The target is a YgjP-like metallopeptidase domain-containing protein from Chitinophagaceae.

Target sequence: MKQSEGLHIEYGTTRIPFVLLYSKRRTLGIAVTPDKQVTITAPYDASLEKILEKVGNRAAWISKQIRKFDSYEVTLLRRKIEYVSGETLYYMGRKYRLKVVEGIPEMITKEGRNIKAVVKSKANQKHIAGMVMDWYKQEAKRVFRERFERYAYILKREKLSVNQLLVRRLEKRWGSCTELGNIILNLSLIQAPVQCVDYVILHELCHLKHLNHGPRFYNMLGRYMEDWEKRRDRLQTVRILE

Starting minibinder: MSKVRINEDEDDDGTLVLDISVKAENFDEALDILDDVADYILNERGYIDDNILRIEVFYDGDEYVLRIKFRR

The predicted pose of the binder on its target:
Amino acid sequence: MKQSEGLHIEYGTTRIPFVLLYSKRRTLGIAVTPDKQVTITAPYDASLEKILEKVGNRAAWISKQIRKFDSYEVTLLRRKIEYVSGETLYYMGRKYRLKVVEGIPEMITKEGRNIKAVVKSKANQKHIAGMVMDWYKQEAKRVFRERFERYAYILKREKLSVNQLLVRRLEKRWGSCTELGNIILNLSLIQAPVQCVDYVILHELCHLKHLNHGPRFYNMLGRYMEDWEKRRDRLQTVRILE
Amino acid sequence: MSKVRINEDEDDDGTLVLDISVKAENFDEALDILDDVADYILNERGYIDDNILRIEVFYDGDEYVLRIKFRR
């Protein structure tokens, strides 16, 4: 049984709403998720007044976590499939047919216009999904390094350096550049056309020099990629697997 | 002396769970320590805020725990 409506804490001039859940667990817990939802888990015997006091005392920490999720975002278009033979997979912007066959050893190979998944059981669609995602990750690491190397000359020209090139599954963006100079590319970019992959790489390289998306950022981006707006627009239509 | 304990585990769905624990005099002191350690670990591994699925803080009866669930 849950009670959540109308609950909030005050922080400066801001009201921070939260959802309250009761459980058998230990003491009070405070959780923040990327949608900026705050969830409080409390023991069944905790009074609402005590809960509000303890949560209020943590308002600064809660606000800090919420601000972590205020970064620049895009809406990633998603599609869901039934990981069975005949479904469509995208690889570098091209369509491939998923072919699922039973056999050993378990592996995924690209054969012509097919992506063939050899699995022990066709019925285990969750496992097949995991295999496909692992295969995408291996391909992304290889391909993104190759594409990145084509732009490495920019680092010398602009007197910049990259700490690491990393591939991660991201929910709200195609790439990121950290303060330490890590370039992070979304795993899902392996499904996008190569021109879009190149655009994201260059976009994040420009962040090594220009943190914000101001005129200087776009001037740099345009110097190295005249058609970047076309590539960005194309990327906005890419649909990726959930 | 504050000892920070770090524990990692992986759920069946492939997400990672990082628990950072510390004994501290109060919750505010604990949170400052735990946040700094968490930021360091995530940065070293190349994870960013978009990788984070959930941040939770609680007291387990002995230590203050910051738990981060994130996508590898």
């Amino acid at each position: 049984m849950k009670q959540s409506e109308g609950l909030h804490i005050e922080y400066g001039t801001t009201r921070i709403p939260f959802v309250l859940l009761y459980s058998k667990r230990r003491t009070l817990g405070i959780a923040v998720t990327p949608d900026k939802q705050v969830t409080i888990t409390a023991p069944y015997d905790a009074s609402l007044e005590k809960i509000l006091e303890k949560v209020g005392n943590r308002a600064a920490w809660i606000s800090k976590q919420i601000r972590k999720f205020d970064s620049y975002e895009v809406t990633l278009l998603r599609r869901k499939i039934e990981y069975v033979s005949g479904e469509t997979l995208y690889y570098m912007g091209r369509k491939y047919r998923l072919k699922v066959v039973e056999g050993i050893p378990e592996m995924i190979t690209k054969e012509g216009r097919n992506i063939k998944a050899v699995v022990k059981s066709k019925a285990n669609q969750k496992h097949i999904a995991g295999m496909v995602m692992d295969w995408y990750k291996q391909e992304a690491k290889r391909v993104f390094r190759e594409r990145f190397e084509r732009y490495a000359y920019i680092l010398k020209r602009e007197k910049l350096s990259v700490n690491q090139l990393l591939v991660r599954r991201l929910e709200k963006r195609w790439g990121s550049c950290t303060e330490l100079g890590n370039i992070i590319l979304n795993l899902s970019l392996i499904q996008a056309p190569v021109q879009c992959v190149d655009y994201v790489i260059l976009h994040e390289l420009c962040h090594l020099k220009h943190l914000n998306h101001g005129p200087r950022f776009y001037n740099m981006l345009g110097r190295y990629m005249e058609d970047w707006e076309k590539r960005r627009d194309r990327l906005q239509t890419v649909r990726i697997l959930e | 002396m504050s000892k920070v304990r770090i524990n990692e585990d992986e759920d069946d769905d492939g997400t990672l769970v990082l628990d950072i624990s510390v004994k501290a005099e109060n919750f505010d002191e604990a949170l400052d320590i735990l946040d700094d350690v968490a930021d360091y670990i995530l940065n070293e591994r190349g994870y960013i805020d978009d990788n984070i699925l959930r941040i939770e803080v609680f007291y387990d009866g002995d230590e203050y725990v910051l738990r981060i669930k994130f996508r590898r």

All structures and binding effects described here are predicted by computation, and none has been measured in the laboratory.

## Phenylalanine at 54

The bottom line on mutating the binder's arginine 54 to phenylalanine is poorer predicted binding. In the starting design, our baseline, Arg54 sits on the third strand and lies against target Ala31 and Thr33. The variant cannot be placed reliably, perhaps because a rigid ring fits there less well than a flexible chain.

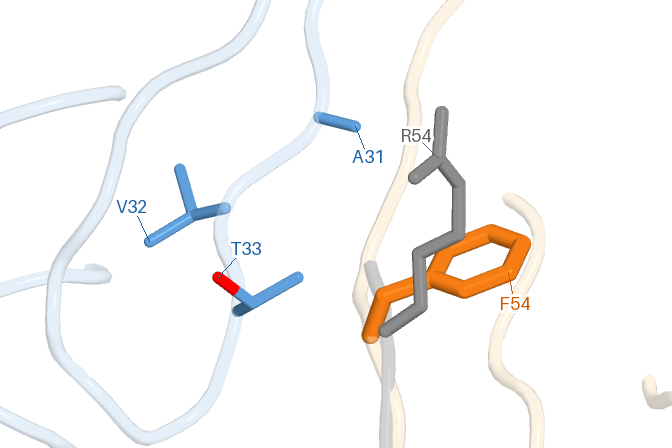
Arginine 54 to phenylalanine near target Ala31 and Thr33, with the old side chain gray, the new one orange and target residues blue. In every panel, a dashed line is a polar contact in that particular model; only those that persist from model to model count as bonds in the text.

## Positions 45, 56 and 71

Next come arginine 45 to glutamate, glutamate 56 to glutamine and arginine 71 to histidine, together giving a looser predicted binder than the baseline. Originally Arg45's backbone hydrogen-bonds to target Arg168, while Glu56 and Arg71 form salt bridges with target Arg25 and Glu171. Both charge pairs are weakened or removed, but without a dependable pose no single mutation can be blamed.

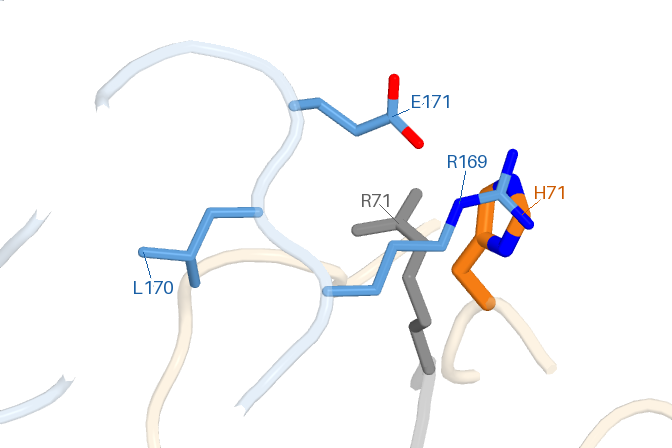
Arginine 71 to histidine, overlaid on the baseline pose near target Arg169 and Glu171.

## Tyrosine at 54

The sequence carrying arginine 54 to tyrosine is predicted to bind more loosely. Its position on the target is again uncertain. Adding a hydroxyl to the ring apparently does not replace what arginine offers against target Ala31 and Thr33.

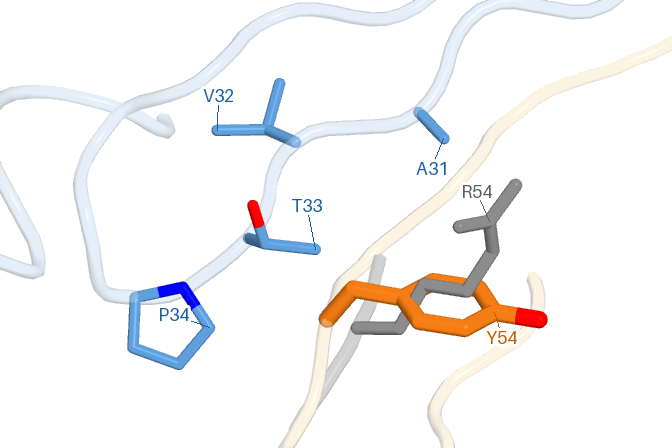
Arginine 54 to tyrosine, overlaid on the baseline pose near target Ala31, Thr33 and Pro34.

## Positions 27 and 31

For phenylalanine 27 to tyrosine with leucine 31 to tyrosine, the result is much poorer predicted binding. In the baseline these first-helix residues rest on target Arg58 and Trp61, respectively. No clear binding mode emerges, and the larger side chains may crowd the two helices.

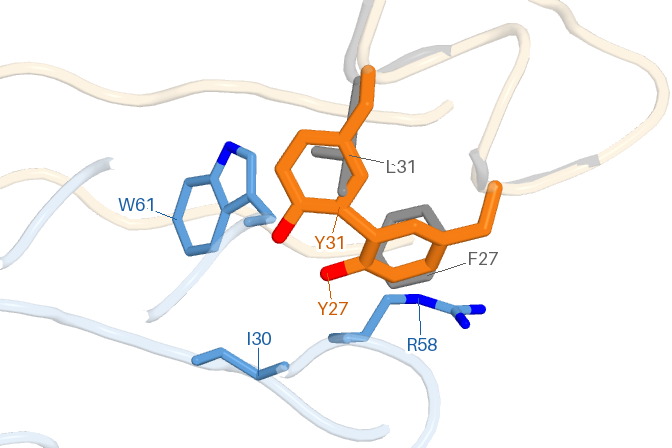
Phenylalanine 27 and leucine 31 to tyrosine, overlaid on the baseline pose near target Arg58 and Trp61.

## Position 35

Here we have aspartate 35 to phenylalanine, which makes a weaker predicted binder. Asp35, on the first helix, hydrogen-bonds to target Trp61 and pairs with target Lys64. Phenylalanine can do neither, which plausibly explains why the variant finds no convincing placement.

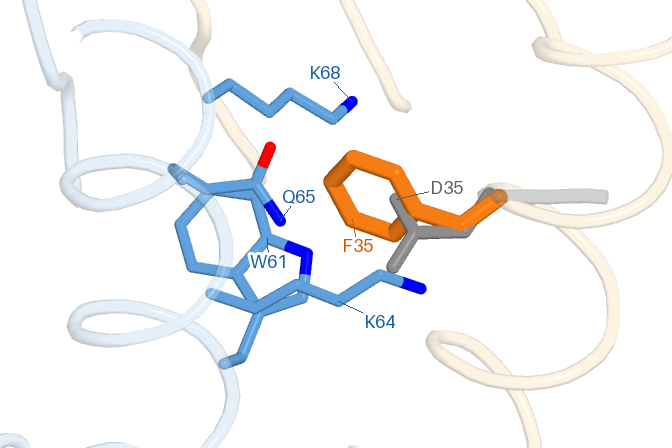
Aspartate 35 to phenylalanine, overlaid on the baseline pose near target Trp61 and Lys64.

## Positions 31, 35 and 56

The variant combining leucine 31 to phenylalanine, aspartate 35 to glutamine and glutamate 56 to aspartate is expected to bind far more loosely. It adds bulk beside target Trp61, removes the charge facing target Lys64 and shortens the acid reaching for target Arg25. Any of these could contribute, and the pose is too uncertain to tell.

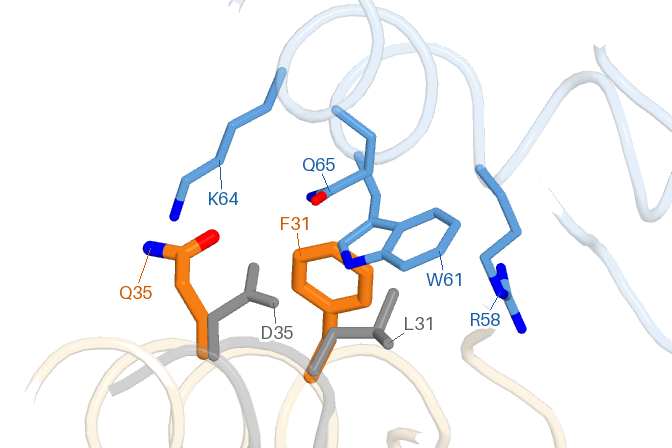
Leucine 31 to phenylalanine and aspartate 35 to glutamine, overlaid on the baseline pose near target Trp61 and Lys64.

## Positions 57 and 59

The verdict on valine 57 to alanine with tyrosine 59 to glutamate is improved predicted binding. Both third-strand positions keep their backbone hydrogen bonds, to target Ile30 and Thr27 respectively. Ala57 gives up packing against Ile30 but still touches target Trp61, which binder Leu66 now reaches too. Glu59 adds a salt bridge to target Arg58, an attractive explanation, though its effect is not isolated. This pair enters the baseline.

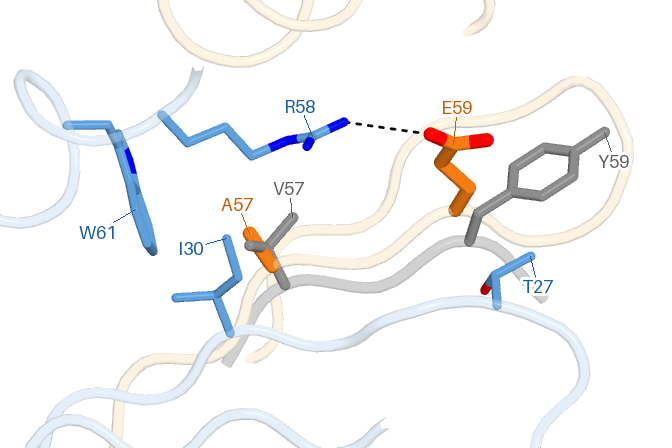
Valine 57 to alanine and tyrosine 59 to glutamate, with target Thr27, Ile30, Arg58 and Trp61.

## Valine at 54

Now it is arginine 54 to valine, and the modelled binder is looser than the baseline. Valine still touches target Thr33 but no longer reaches Ala31. Taken with the aromatic variants, this suggests that the site prefers arginine's length and flexibility, or possibly its charge.

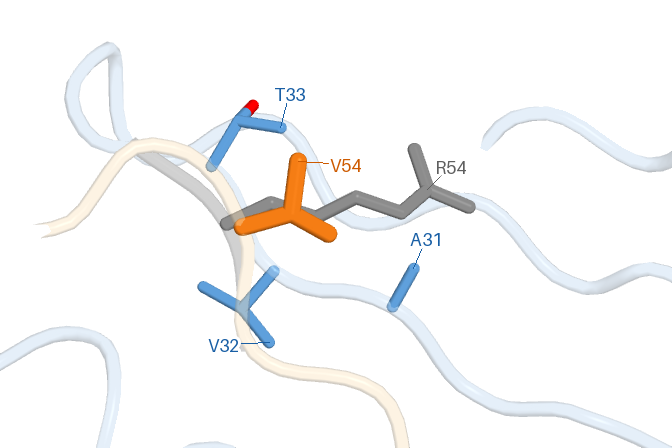
Arginine 54 to valine beside target Ala31, Val32 and Thr33.

## Positions 35 and 71

A sequence with aspartate 35 to phenylalanine and arginine 71 to glutamate is predicted to bind much less tightly. It has no trustworthy pose. Besides losing Asp35's polar bonds, it reverses the fourth-strand charge that paired with target Glu171. Repulsion there may add to the cost, although the earlier Phe35 variant had a different baseline.

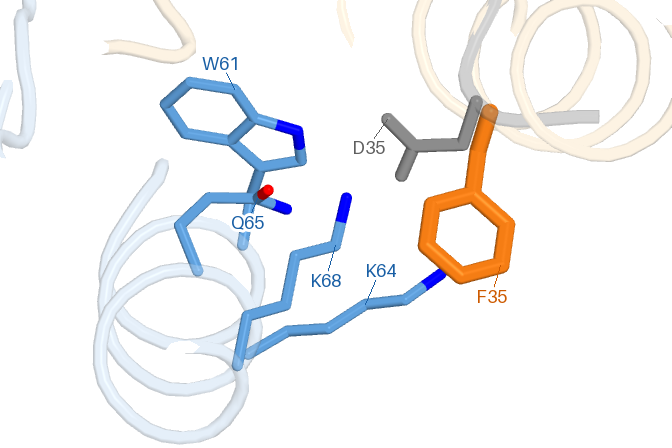
Aspartate 35 to phenylalanine, overlaid on the baseline pose near target Trp61, Lys64 and Lys68.

## Leucine at 57

The upshot of alanine 57 to leucine is essentially unchanged predicted binding. Leucine keeps the backbone hydrogen bond to target Ile30 and the contact with target Trp61, while binder Asp35 loses its hydrogen bond to that tryptophan. Extra bulk seems tolerated without any net gain, and Ala57 stays.

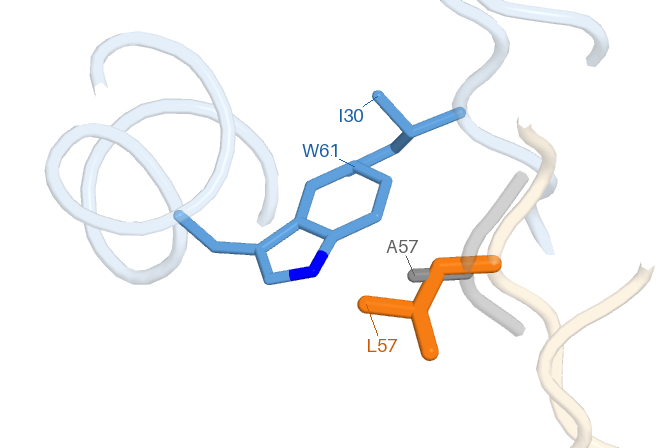
Alanine 57 to leucine beside target Ile30 and Trp61.

## Positions 55, 57 and 59

This variant takes isoleucine 55 to glutamate, alanine 57 to valine and glutamate 59 to aspartate, and is a far weaker predicted binder. Baseline Ile55 nestles against target Trp61, Gln65 and Phe69, and its backbone pairs with target Val32. A charge in this largely hydrophobic spot is my main suspect, though Asp59 might also fall short of target Arg58. The prediction offers no reliable pose to check either idea.

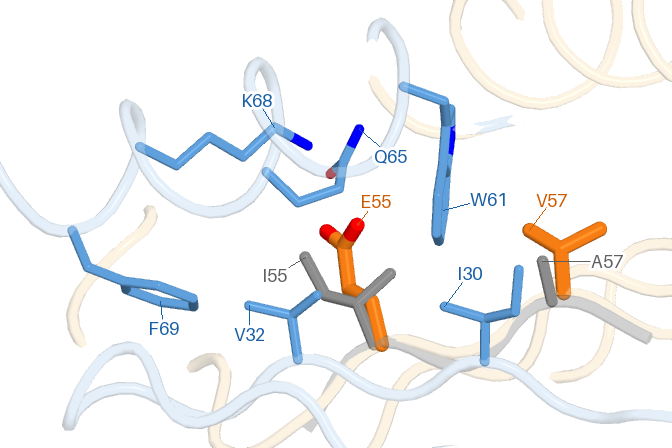
Isoleucine 55 to glutamate and alanine 57 to valine, overlaid on the baseline pose near target Ile30, Trp61 and Phe69.

## Position 48

With isoleucine 48 to threonine, the sequence is predicted to bind more tightly. This loop residue leaves target Leu170 and only grazes target Leu211 and Asn212 as the binder shifts. Binder Asp39 gains contact with target Pro215 and a salt bridge to Arg216, and binder Tyr47's backbone hydrogen-bonds to Asn212. Meanwhile, binder Asp35 releases target Lys64, and binder Asn43 leaves target Leu180 and Asn182. The benefit probably comes from the repositioning, since threonine itself touches so little. Thr48 is carried forward.

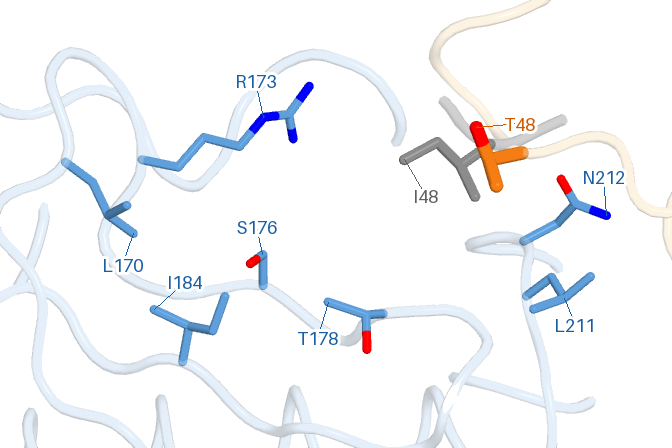
Isoleucine 48 to threonine, with target Leu170, Leu211 and Asn212.

## Positions 10, 37 and 49

Taking glutamate 10 to lysine, valine 37 to threonine and aspartate 49 to asparagine leaves predicted binding about the same. Positions 10 and 37 make no lasting target contact either way. In the loop, Asp49 hydrogen-bonds to target Asn212 and His213, whereas Asn49 lies against target Lys68 and bonds to its backbone. Binder Asp35 regains target Lys64, and binder Asp39 swaps target Arg216 for Lys68. It looks like an even trade, and the baseline stands.

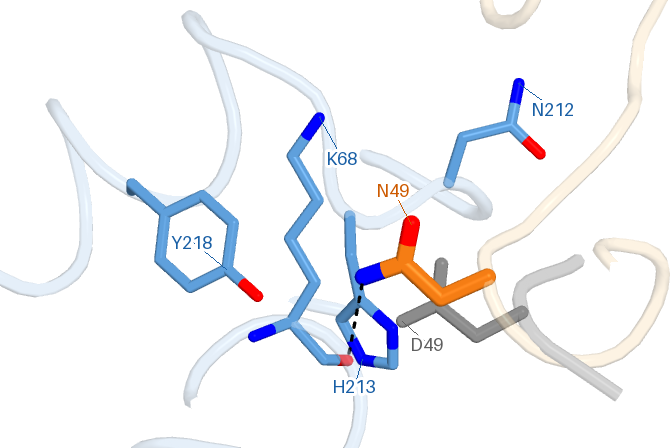
Aspartate 49 to asparagine, with target Lys68, Asn212 and His213.

## Positions 31, 44 and 49

Under evaluation now are leucine 31 to histidine, glutamate 44 to arginine and aspartate 49 to asparagine, which yield a tighter predicted binder. His31 retains the packing against target Trp61 and adds a hydrogen bond that leucine cannot make. Position 44 has no persistent contact before or after, and Asn49 again moves to target Lys68.

As the pose shifts, binder Phe27 reaches Trp61, and binder Asp35 and Asp39 pair with target Lys64 and Lys68. Asp39's contacts with target Pro215 and Arg216 disappear, as does binder Tyr47's bond to Asn212. Because Asn49 also featured in a neutral variant, His31 is a plausible contributor, but nothing isolates it. All three mutations join the baseline.

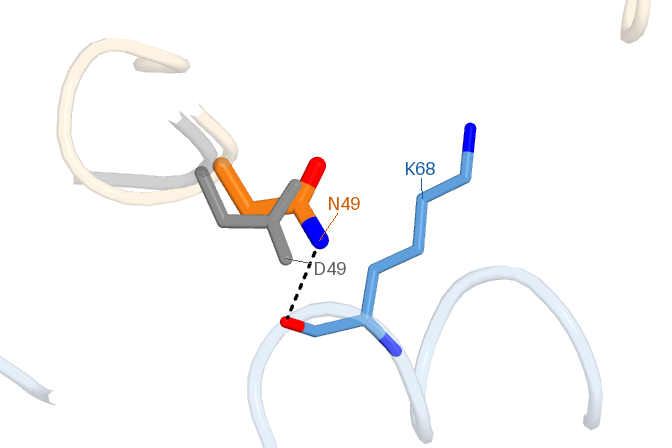
Aspartate 49 to asparagine beside target Lys68, with the old binder overlaid on the new pose.

## Position 43

The sequence containing asparagine 43 to serine is expected to bind about as tightly as the baseline. Asn43, on the first helix, touches target Thr178; the shorter serine loses that contact and the pose moves. The contact seems dispensable, though the baseline keeps Asn43.

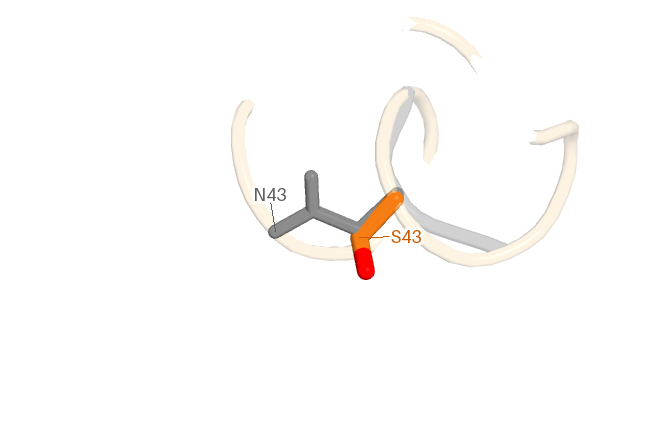
Asparagine 43 to serine, with the old binder overlaid on the new pose and no target residue close enough to show.

## Positions 40 and 56

The net effect of tyrosine 40 to serine with glutamate 56 to histidine is little change in predicted binding. Neither residue at 40 engages the target consistently. His56 still lies on target Ala31 but lacks the salt bridge to target Arg25, and binder Arg54 slips off Ala31 as the pose shifts. Those contacts appear nonessential in this setting. Neither mutation is kept.

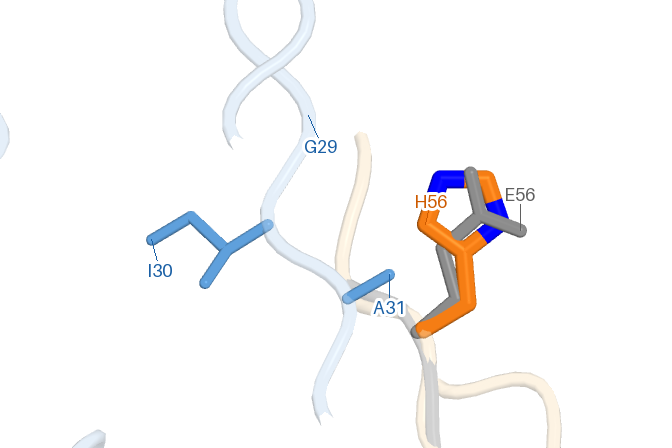
Glutamate 56 to histidine near target Gly29, Ile30 and Ala31, with the old binder overlaid on the new pose.

## Isoleucine at 27

The mutation here is phenylalanine 27 to isoleucine, giving a looser predicted binder. Phenylalanine spans target Arg58 and Trp61, while isoleucine reaches only Arg58. The binder moves and its His31 loses the hydrogen bond to Trp61, a loss that binder Leu66's new contact there apparently cannot offset. The broad ring may help seat the helix.

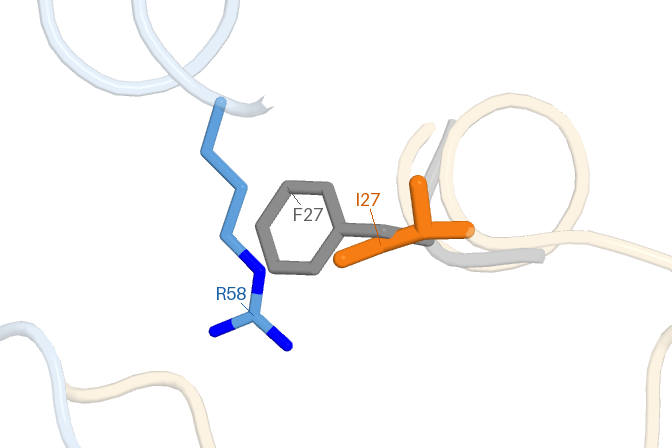
Phenylalanine 27 to isoleucine beside target Arg58, with the old binder overlaid on the new pose.

## Positions 45, 52 and 59

Carrying arginine 45 to methionine, isoleucine 52 to proline and glutamate 59 to alanine, the sequence is predicted to bind far more loosely. In the baseline, Arg45 only brushes target Arg168, Ile52 rests on target Phe69 and Glu59 pairs with target Arg58. Proline may distort the loop, and alanine cannot form the salt bridge. With the placement unresolved, their shares remain unknown.

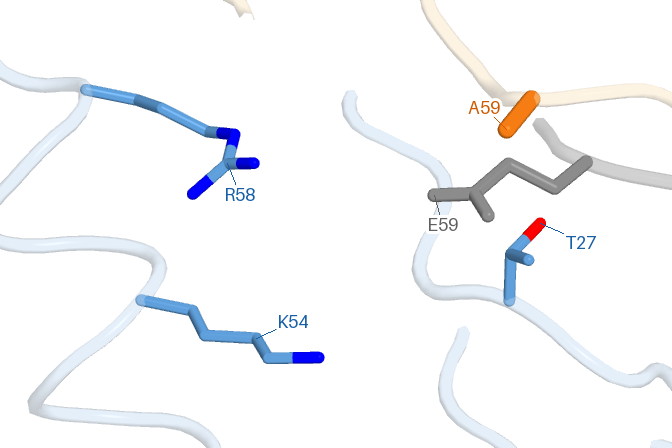
Glutamate 59 to alanine near target Thr27, Lys54 and Arg58.

## What the target wants

The best design carries His31, Arg44, Thr48, Asn49, Ala57 and Glu59. It is predicted to bind far better than the starting design, with a confidently modelled interface.

Final sequence: MSKVRINEDEDDDGTLVLDISVKAENFDEAHDILDDVADYILNRRGYTNDNILRIEAFEDGDEYVLRIKFRR

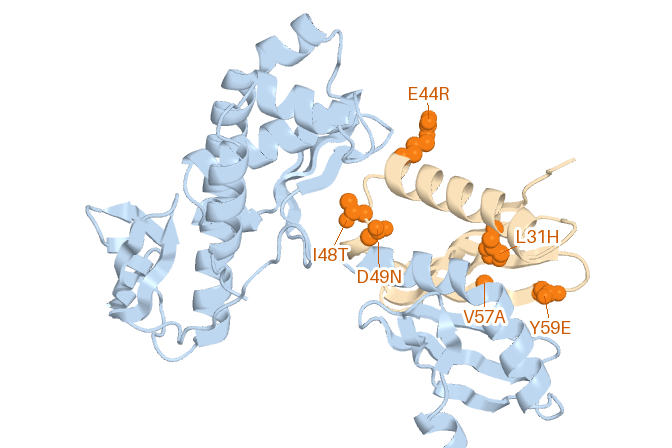
The final complex, with the target pale blue, the binder pale orange and side chains that differ from the start as orange spheres.

The predictions favor a binder that pairs its third strand with the target's backbone at Ile30 and Val32 and gathers side chains around target Trp61. On the binder, that means phenylalanine at 27, a ring able to hydrogen-bond such as histidine at 31, and hydrophobic Ile55, with either alanine or leucine at 57. Ile52 and Ile55 also cover target Phe69.

Around this core, the favored design sets acids at 35, 39 and 59 against target Lys64, Lys68 and Arg58. It keeps arginine at 54 and prefers threonine to isoleucine at 48, with Asn49 against target Lys68 and Asp50 bonding to the backbone of target Glu171 and Lys172. Binder positions 40, 43 and 56 appear more forgiving.

The predictions argue against aromatics or valine at 54, phenylalanine at 35 and isoleucine at 27. Large aromatics at 31, a charge at 55, proline at 52 and loss of Arg71 also deserve caution, though each was tried only alongside other mutations.